The target is a bacterial hemerythrin domain-containing protein, possibly a single domain of it, with the sequence: MDHPASEAKVVEVKRVTRLHCLTSDHHHALVLSRRIREVAARGRLDSALCADATRRYETELSPHFAVEEDELLPALRGGGRQDLVDRTLGEHAAIRASLAEAEAGDLRALEQFGVLLEAHVRFEEGELFPACEAIVGDEVLARVAHRAPKGKAPRY

The starting binder is a nanobody (VHH) of 122 residues: QVQLQESGGGLVQAGDSLRLSCTTSGSTINILTVGWFRQAPGEEREFGASINVFNVTNYADSVKGRFTISRDNAKNTVYLQMNSLKAEDTAVYYCAAALPTYGPSAIEYDYWGQGTQVTVSS

In silico complex, binder last:
Amino acid sequence: MDHPASEAKVVEVKRVTRLHCLTSDHHHALVLSRRIREVAARGRLDSALCADATRRYETELSPHFAVEEDELLPALRGGGRQDLVDRTLGEHAAIRASLAEAEAGDLRALEQFGVLLEAHVRFEEGELFPACEAIVGDEVLARVAHRAPKGKAPRY
Amino acid sequence: QVQLQESGGGLVQAGDSLRLSCTTSGSTINILTVGWFRQAPGEEREFGASINVFNVTNYADSVKGRFTISRDNAKNTVYLQMNSLKAEDTAVYYCAAALPTYGPSAIEYDYWGQGTQVTVSS
Repeated sequence: MDHPASEAKVVEVKRVTRLHCLTSDHHHALVLSRRIREVAARGRLDSALCADATRRYETELSPHFAVEEDELLPALRGGGRQDLVDRTLGEHAAIRASLAEAEAGDLRALEQFGVLLEAHVRFEEGELFPACEAIVGDEVLARVAHRAPKGKAPRY
Repeated sequence: QVQLQESGGGLVQAGDSLRLSCTTSGSTINILTVGWFRQAPGEEREFGASINVFNVTNYADSVKGRFTISRDNAKNTVYLQMNSLKAEDTAVYYCAAALPTYGPSAIEYDYWGQGTQVTVSS
């Protein structure tokens, strides 16, 4: 298992492992989204949750978006998928805007932020990342994998 | 609880245009993906068009170029503009809504309207 797997791992998990760092970040984003939506359903959105969402955005989501924007999107553009590039940038911008509105005091925008974040994660996993695995070259994917934090605190 | 109400159906001639409306209550439209489906007699319900929370749209091939879906958040309403109608567009049209989805499958929609009849005579 352990030793013969290096080539087999590359072949068998090509799509998933090469972008695993980004899909791992998605778990944290979905947990945040679910928490926001559950609190919203109970009518209990507050400034403390908004501050936590802002903190998570700054420390986790913003760097994640930067990796996508700096590394994946240029390669997708060069591979003829300007449609996915435009959609990704637009969705990132909408997520930023909803959080900014929530920070400005509109807590209904915090609910929208949670909904947008989940929809975006599903777009990335269902459409963006499969396209990246098919089109983006191995050197770019390796750089993305290298930027992932390893041995992070428990992910639960 | 989300509730959906369609309006705007009716009888028109082939080549005509018609605009359907779907108004929501119990939730704001800006956190929902909304789709239009249609069902002709004896047929299964089929996907027509959808618009997600980012305003990304999808269309079935059979309506692409003729139908346009749009969202008006201020009126809590989604529209389906149907141009160049054909007899085969005759169906009951259903509005459907879901929290985040990007698939065209009807099984992903949790809330459904009552339907509005569109009849296109030749």

The site is a largely helical surface where nonpolar side chains sit among charged ones. Residues are numbered sequentially along each chain, not by an antibody scheme. In the binder's CDR1, Ile31 rests against target Glu111 and Val115. In CDR2, Val53 meets target Val115 and Leu116, Val56 lies against Arg87, and Phe54 nestles among Glu91, Ala94, Ile95, Leu116, Ala119 and His120. In CDR3, Pro100 contacts target Arg37, Val115 and Ala119.

Every structure and effect on binding described here is a computed prediction, presumably a reasonable guess, and none has been measured. Each variant carries one replacement in the binder and is compared with the parent, the leading design at that point, which is initially the starting nanobody.

## Variant 1: p.Val56Lys

The CDR2 replacement p.Val56Lys is strongly disfavored by the calculation. In the parent, the small, neutral Val56 lies against target Arg87, whereas the lysine variant cannot be placed reliably on the target. Bringing a positive charge next to an arginine is a plausible cause, although there is no dependable structure in which to check this.

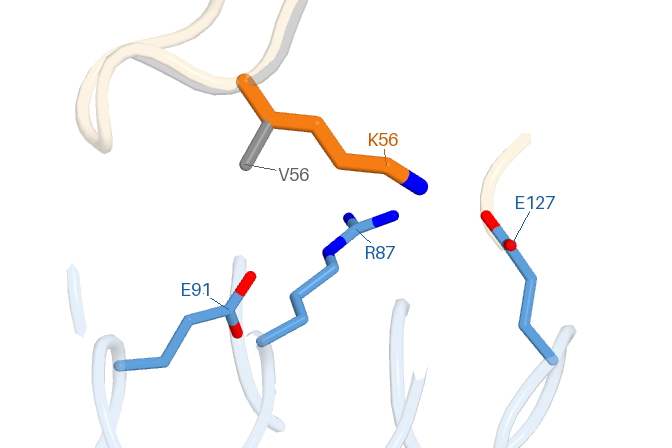
The p.Val56Lys variant laid onto the parent's pose near target Arg87, Glu91 and Glu127, with the old side chain in gray, the new one in orange and target residues in blue. These views use one predicted model apiece and draw its polar contacts as dashes; the description keeps to bonds found in a majority of the models.

## Variant 2: p.Phe54Arg

The calculation heavily disfavors p.Phe54Arg. The parent's ring at this CDR2 position touches target Ala94, Ile95, Leu116 and Ala119, along with Glu91 and His120. With arginine, no convincing binding arrangement emerges. A charged group is costly to take out of water, and these mostly nonpolar surroundings probably offer too little in return.

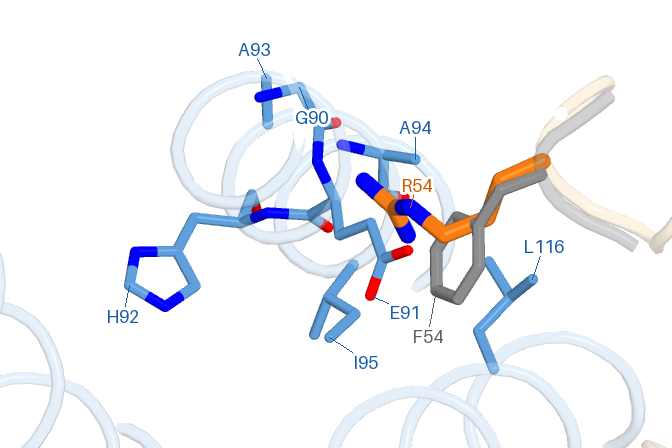
The p.Phe54Arg variant laid onto the parent's pose, with target residues including Glu91, Ala94, Ile95 and Leu116.

## Variant 3: p.Phe54Lys

With p.Phe54Lys, the design is again disfavored by a wide margin. The ring's contacts give way to an uncertain placement of the whole binder. Lysine could in principle pair with target Glu91, but its thin, flexible chain seems a poor substitute for a flat hydrophobic face. One nearby opposite charge does not make a pocket suitable for a charged residue.

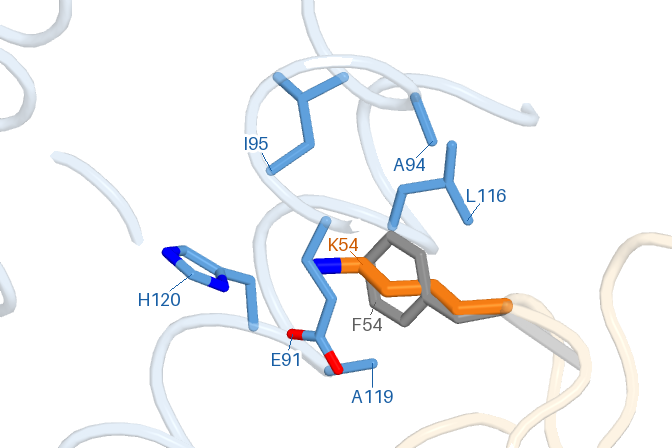
The p.Phe54Lys variant laid onto the parent's pose among target Glu91, Ala94, Ile95, Leu116, Ala119 and His120.

## Variant 4: p.Tyr102Lys

In CDR3, p.Tyr102Lys is neither favored nor disfavored. The parent's Tyr102 only grazes target Arg122. Lys102 finds no lasting partner, and the binder settles in a somewhat different position. Little contact is given up and none is gained at this residue, which may explain the even result. The parent is kept.

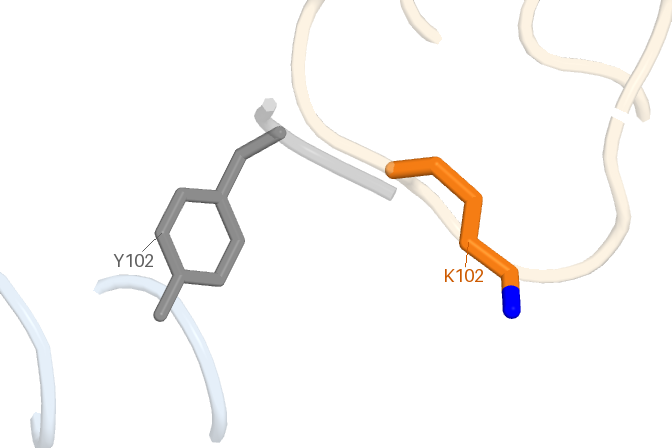
The p.Tyr102Lys replacement, with the parent binder laid onto the new pose and no target residue close enough to be drawn.

## Variant 5: p.Phe54Tyr

Adding a single hydroxyl through p.Phe54Tyr is strongly disfavored. Phenylalanine fits between the target's Glu91 to Ile95 stretch and its Leu116 to His120 stretch, but tyrosine yields no trustworthy complex. The pocket may lack either room or a hydrogen-bond partner for the extra oxygen. Being aromatic is evidently not enough here.

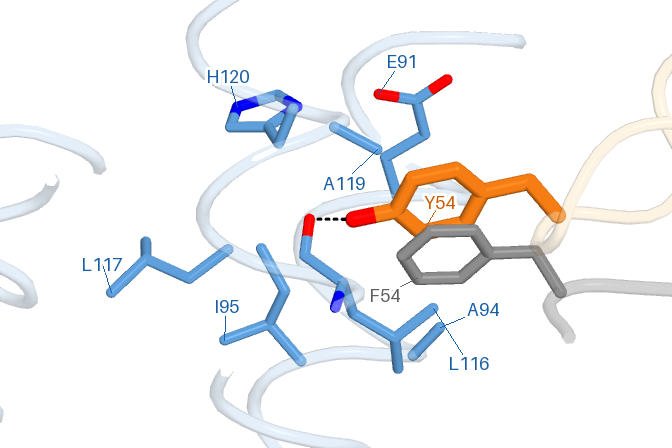
The p.Phe54Tyr replacement among target residues including Glu91, Ala94, Ile95, Leu116, Ala119 and His120.

## Variant 6: p.Tyr102Leu

The calculation is indifferent to p.Tyr102Leu. Where tyrosine brushes target Arg122, Leu102 leans against Arg34 and Glu118, and its backbone forms hydrogen bonds with Glu118 and Arg122 as the binder repositions. These added contacts bring no predicted advantage, so the parent stays. A richer set of contacts at one residue need not mean a better interface overall.

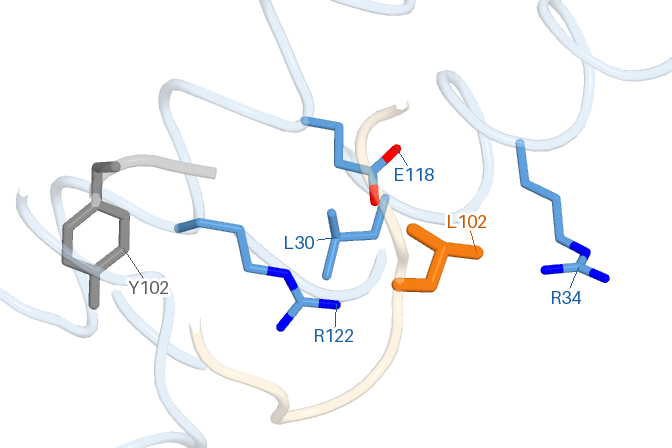
The p.Tyr102Leu replacement, with the parent binder laid onto the new pose, near target Leu30, Arg34, Glu118 and Arg122.

## Variant 7: p.Asn30Trp

In CDR1, p.Asn30Trp is sharply disfavored. The parent's Asn30 makes only glancing contact with target Gln112, and with tryptophan the binder has no well-defined position. A broad, rigid ring system may be hard to accommodate beside this polar part of the target. A residue that contributes little is not necessarily free to become anything.

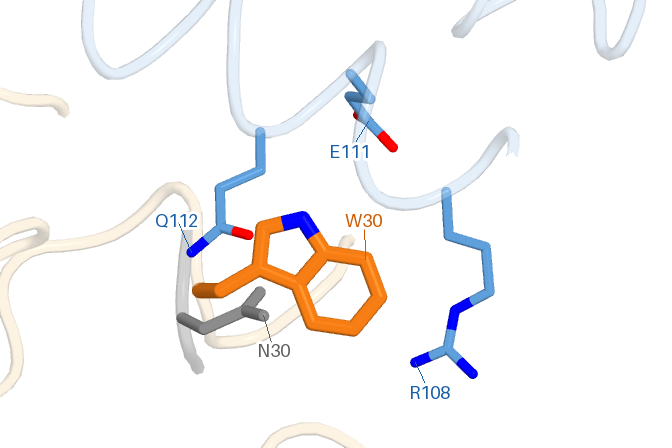
The p.Asn30Trp replacement near target Arg108, Glu111 and Gln112.

## Variant 8: p.Asn30Arg

At the same position, p.Asn30Arg is clearly favored by the calculation. Where asparagine just reaches target Gln112, Arg30 forms salt bridges with Glu101 and Asp106, lies along Arg108, Ala109 and Gln112, and hydrogen bonds to Gln112. Arginine probably suits this spot because its long, flexible chain can follow the surface and deliver a positive charge to the acidic residues, which tryptophan cannot do.

There are apparent costs. Arg30 comes near the like charge of target Arg108, and the binder moves, separating its Phe54 from target Ile95 and its Val56 from target Arg87. The balance is still positive, and this variant becomes the parent.

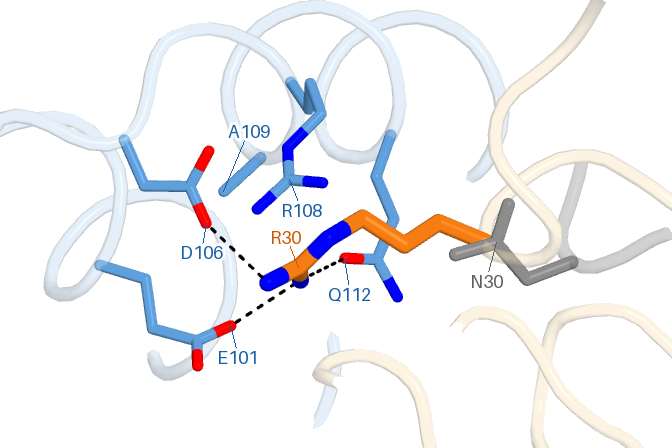
The p.Asn30Arg replacement with target Glu101, Asp106, Arg108, Ala109 and Gln112.

## Variant 9: p.Val53Ile

The calculation strongly favors p.Val53Ile in CDR2. Valine in the current parent and isoleucine in the variant both contact target Leu116, so the partners alone do not explain the large gain. Isoleucine keeps valine's branched, nonpolar character and adds one carbon, which may fill the space against the leucine more snugly. The new parent carries p.Asn30Arg + p.Val53Ile.

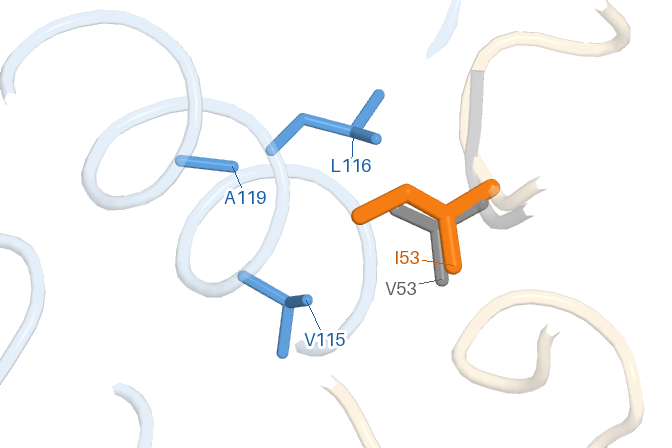
The p.Val53Ile replacement beside target Val115, Leu116 and Ala119.

## Variant 10: p.Ile31Val

Making the opposite exchange in CDR1, p.Ile31Val leaves the prediction essentially unchanged. Val31 touches target Glu111 and Val115 just as Ile31 does. The shorter side chain apparently covers what matters here, so the value of one carbon depends on where it sits. With nothing gained, Ile31 is retained.

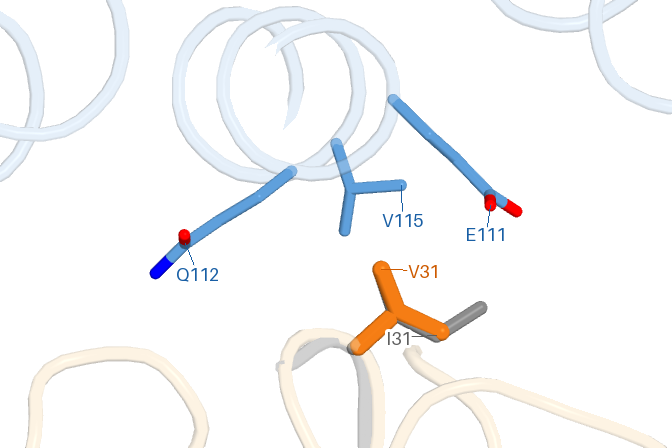
The p.Ile31Val replacement beside target Glu111, Gln112 and Val115.

## Variant 11: p.Phe54Ile

The replacement p.Phe54Ile is heavily disfavored. In the current parent, Phe54 contacts target Glu91, Ala94, Leu116, Ala119 and His120, while the isoleucine variant lacks a credible docked arrangement. Isoleucine is hydrophobic, but it is shorter and branches close to the backbone, so it probably cannot span the same space as the ring.

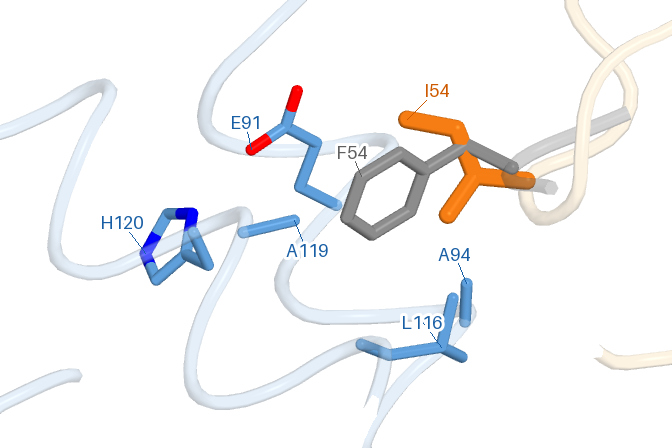
The p.Phe54Ile variant laid onto the parent's pose among target Glu91, Ala94, Leu116, Ala119 and His120.

## Variant 12: p.Phe54Ser

A large predicted loss accompanies p.Phe54Ser, which the calculation disfavors. The ring that joins the two stretches of target helix is reduced to a small polar group, and the binder's placement becomes unreliable. Serine would presumably leave most of the pocket empty, with little to set against target Ala94, Leu116 and Ala119.

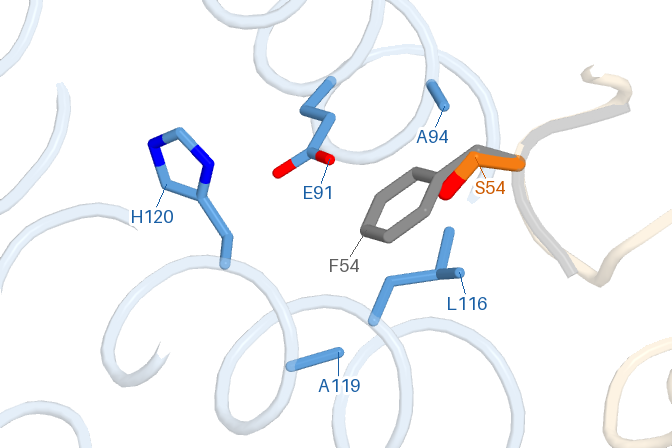
The p.Phe54Ser variant laid onto the parent's pose, with target Glu91, Ala94, Leu116, Ala119 and His120.

## Variant 13: p.Pro100Arg

In CDR3, p.Pro100Arg is disfavored by a large margin. Pro100 rests on target Val115 in the parent, and arginine gives no dependable complex. Proline provides a compact nonpolar surface and restricts the backbone of the loop. Arginine gives up both and brings bulk and charge to a hydrophobic partner, and this one variant cannot tell those effects apart.

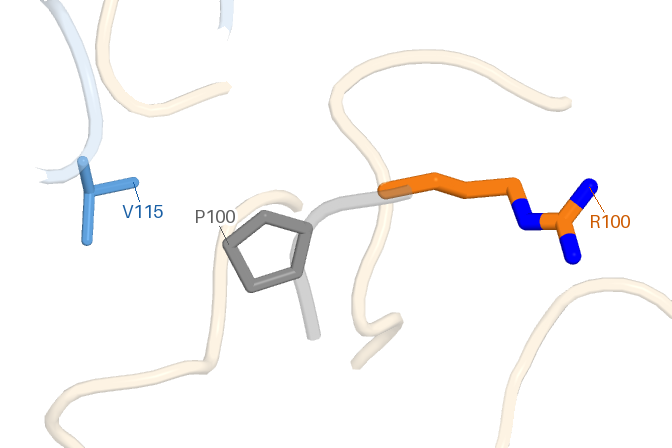
The p.Pro100Arg variant laid onto the parent's pose beside target Val115.

## Variant 14: p.Ile53Ser

The calculation strongly disfavors p.Ile53Ser. The contact between Ile53 and target Leu116 disappears, and Ser53 instead makes a backbone hydrogen bond to Gln112. Elsewhere, binder Phe54 loses touch with target His120, and binder Tyr102 with target Arg122. Taken together, serine, valine and isoleucine suggest that nonpolar bulk at position 53 helps seat the wider interface, a job the hydrogen bond does not take over.

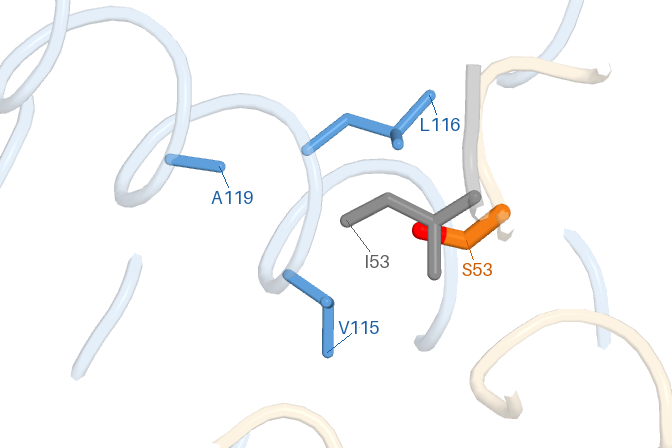
The p.Ile53Ser replacement beside target Val115, Leu116 and Ala119.

## Variant 15: p.Tyr102Glu

For p.Tyr102Glu, the outcome is about level with the parent. By now Tyr102 lies against target Arg37, Glu118 and Arg122. Glu102 gives up those contacts and sits near the like charge of Glu118, so the contacts do not account for the absence of a penalty. Together with the lysine and leucine variants, this suggests a tolerant position. Tyrosine stays.

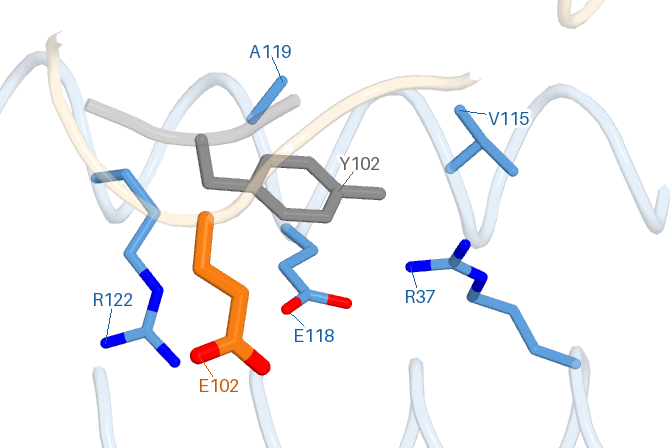
The p.Tyr102Glu replacement near target Arg37, Val115, Glu118, Ala119 and Arg122.

## Variant 16: p.Phe54Leu

Back in CDR2, p.Phe54Leu is strongly disfavored. The parent's ring reaches from target Glu91 and Ala94 across to Leu116, Ala119 and His120, but leucine leaves the binding arrangement unresolved. Although it often substitutes for phenylalanine, leucine is smaller and not flat, and this pocket appears sensitive to the difference.

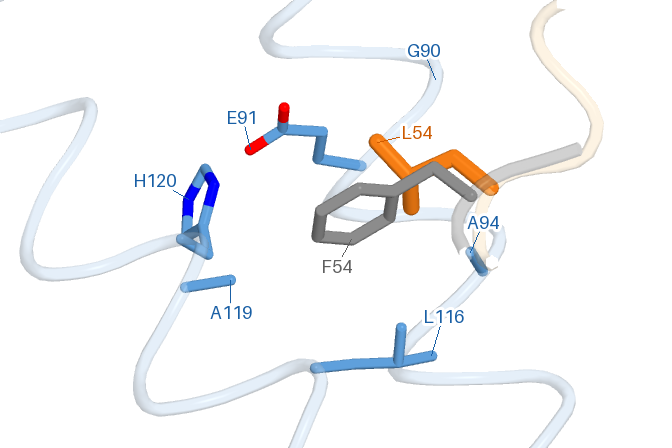
The p.Phe54Leu variant laid onto the parent's pose, with target residues including Glu91, Ala94, Leu116 and His120.

## Variant 17: p.Phe54Met

The calculation also weighs heavily against p.Phe54Met. The ring's contacts with both helical stretches are replaced by no reliable placement at all. Methionine is long and nonpolar, and can adapt to many cavities, but it lacks a rigid face. The likeliest reading of all the replacements here is that the pocket selects for phenylalanine's particular shape as well as its hydrophobicity.

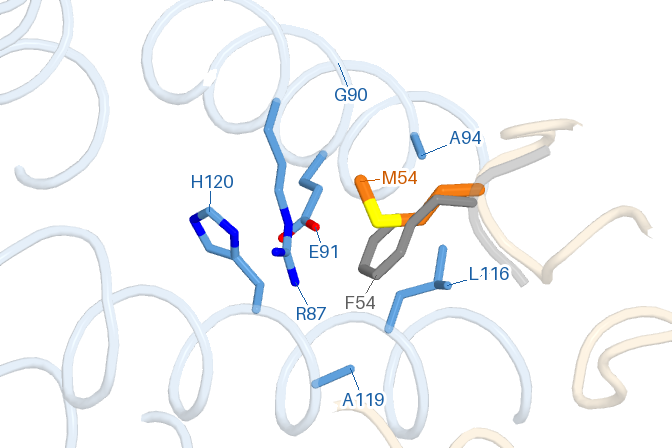
The p.Phe54Met variant laid onto the parent's pose, with target residues including Arg87, Glu91, Ala94, Leu116 and His120.

## What the predictions favor

The best design overall is p.Asn30Arg + p.Val53Ile. It is strongly favored over the starting nanobody, although its predicted interface carries only moderate confidence. Its sequence is: QVQLQESGGGLVQAGDSLRLSCTTSGSTIRILTVGWFRQAPGEEREFGASINIFNVTNYADSVKGRFTISRDNAKNTVYLQMNSLKAEDTAVYYCAAALPTYGPSAIEYDYWGQGTQVTVSS

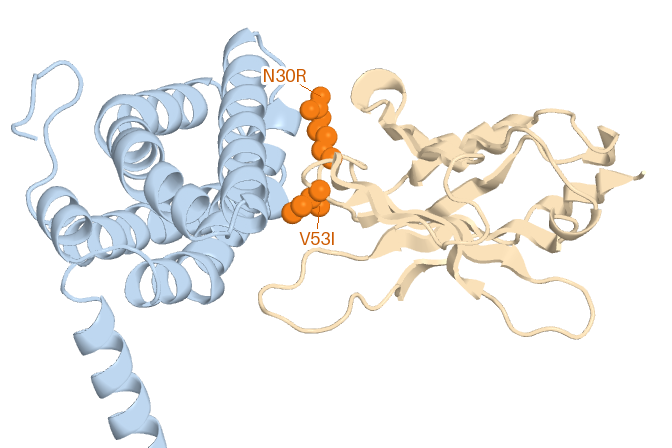
The whole final complex, with the target in pale blue, the binder in pale orange and the side chains changed by p.Asn30Arg + p.Val53Ile as orange spheres.

The predictions favor a closely fitted hydrophobic center with a charged anchor beside it. Binder position 54 calls for phenylalanine, set among target Glu91, Ala94, Leu116, Ala119 and His120. Position 53 does best with isoleucine against target Leu116, and position 30 with arginine reaching target Glu101 and Asp106 while hydrogen bonding to Gln112. Target Val115 is covered by proline at binder position 100 and by isoleucine or valine at position 31. Position 102 accepts quite different side chains, with no predicted gain from those tried.

The changes to avoid are any of the tested substitutes for Phe54, even tyrosine or leucine, along with serine at 53, tryptophan at 30, lysine at 56 and arginine at 100. In these models, the target rewards positive charge where it can reach the acidic patch, and nonpolar side chains of the appropriate size and shape around Val115 and Leu116.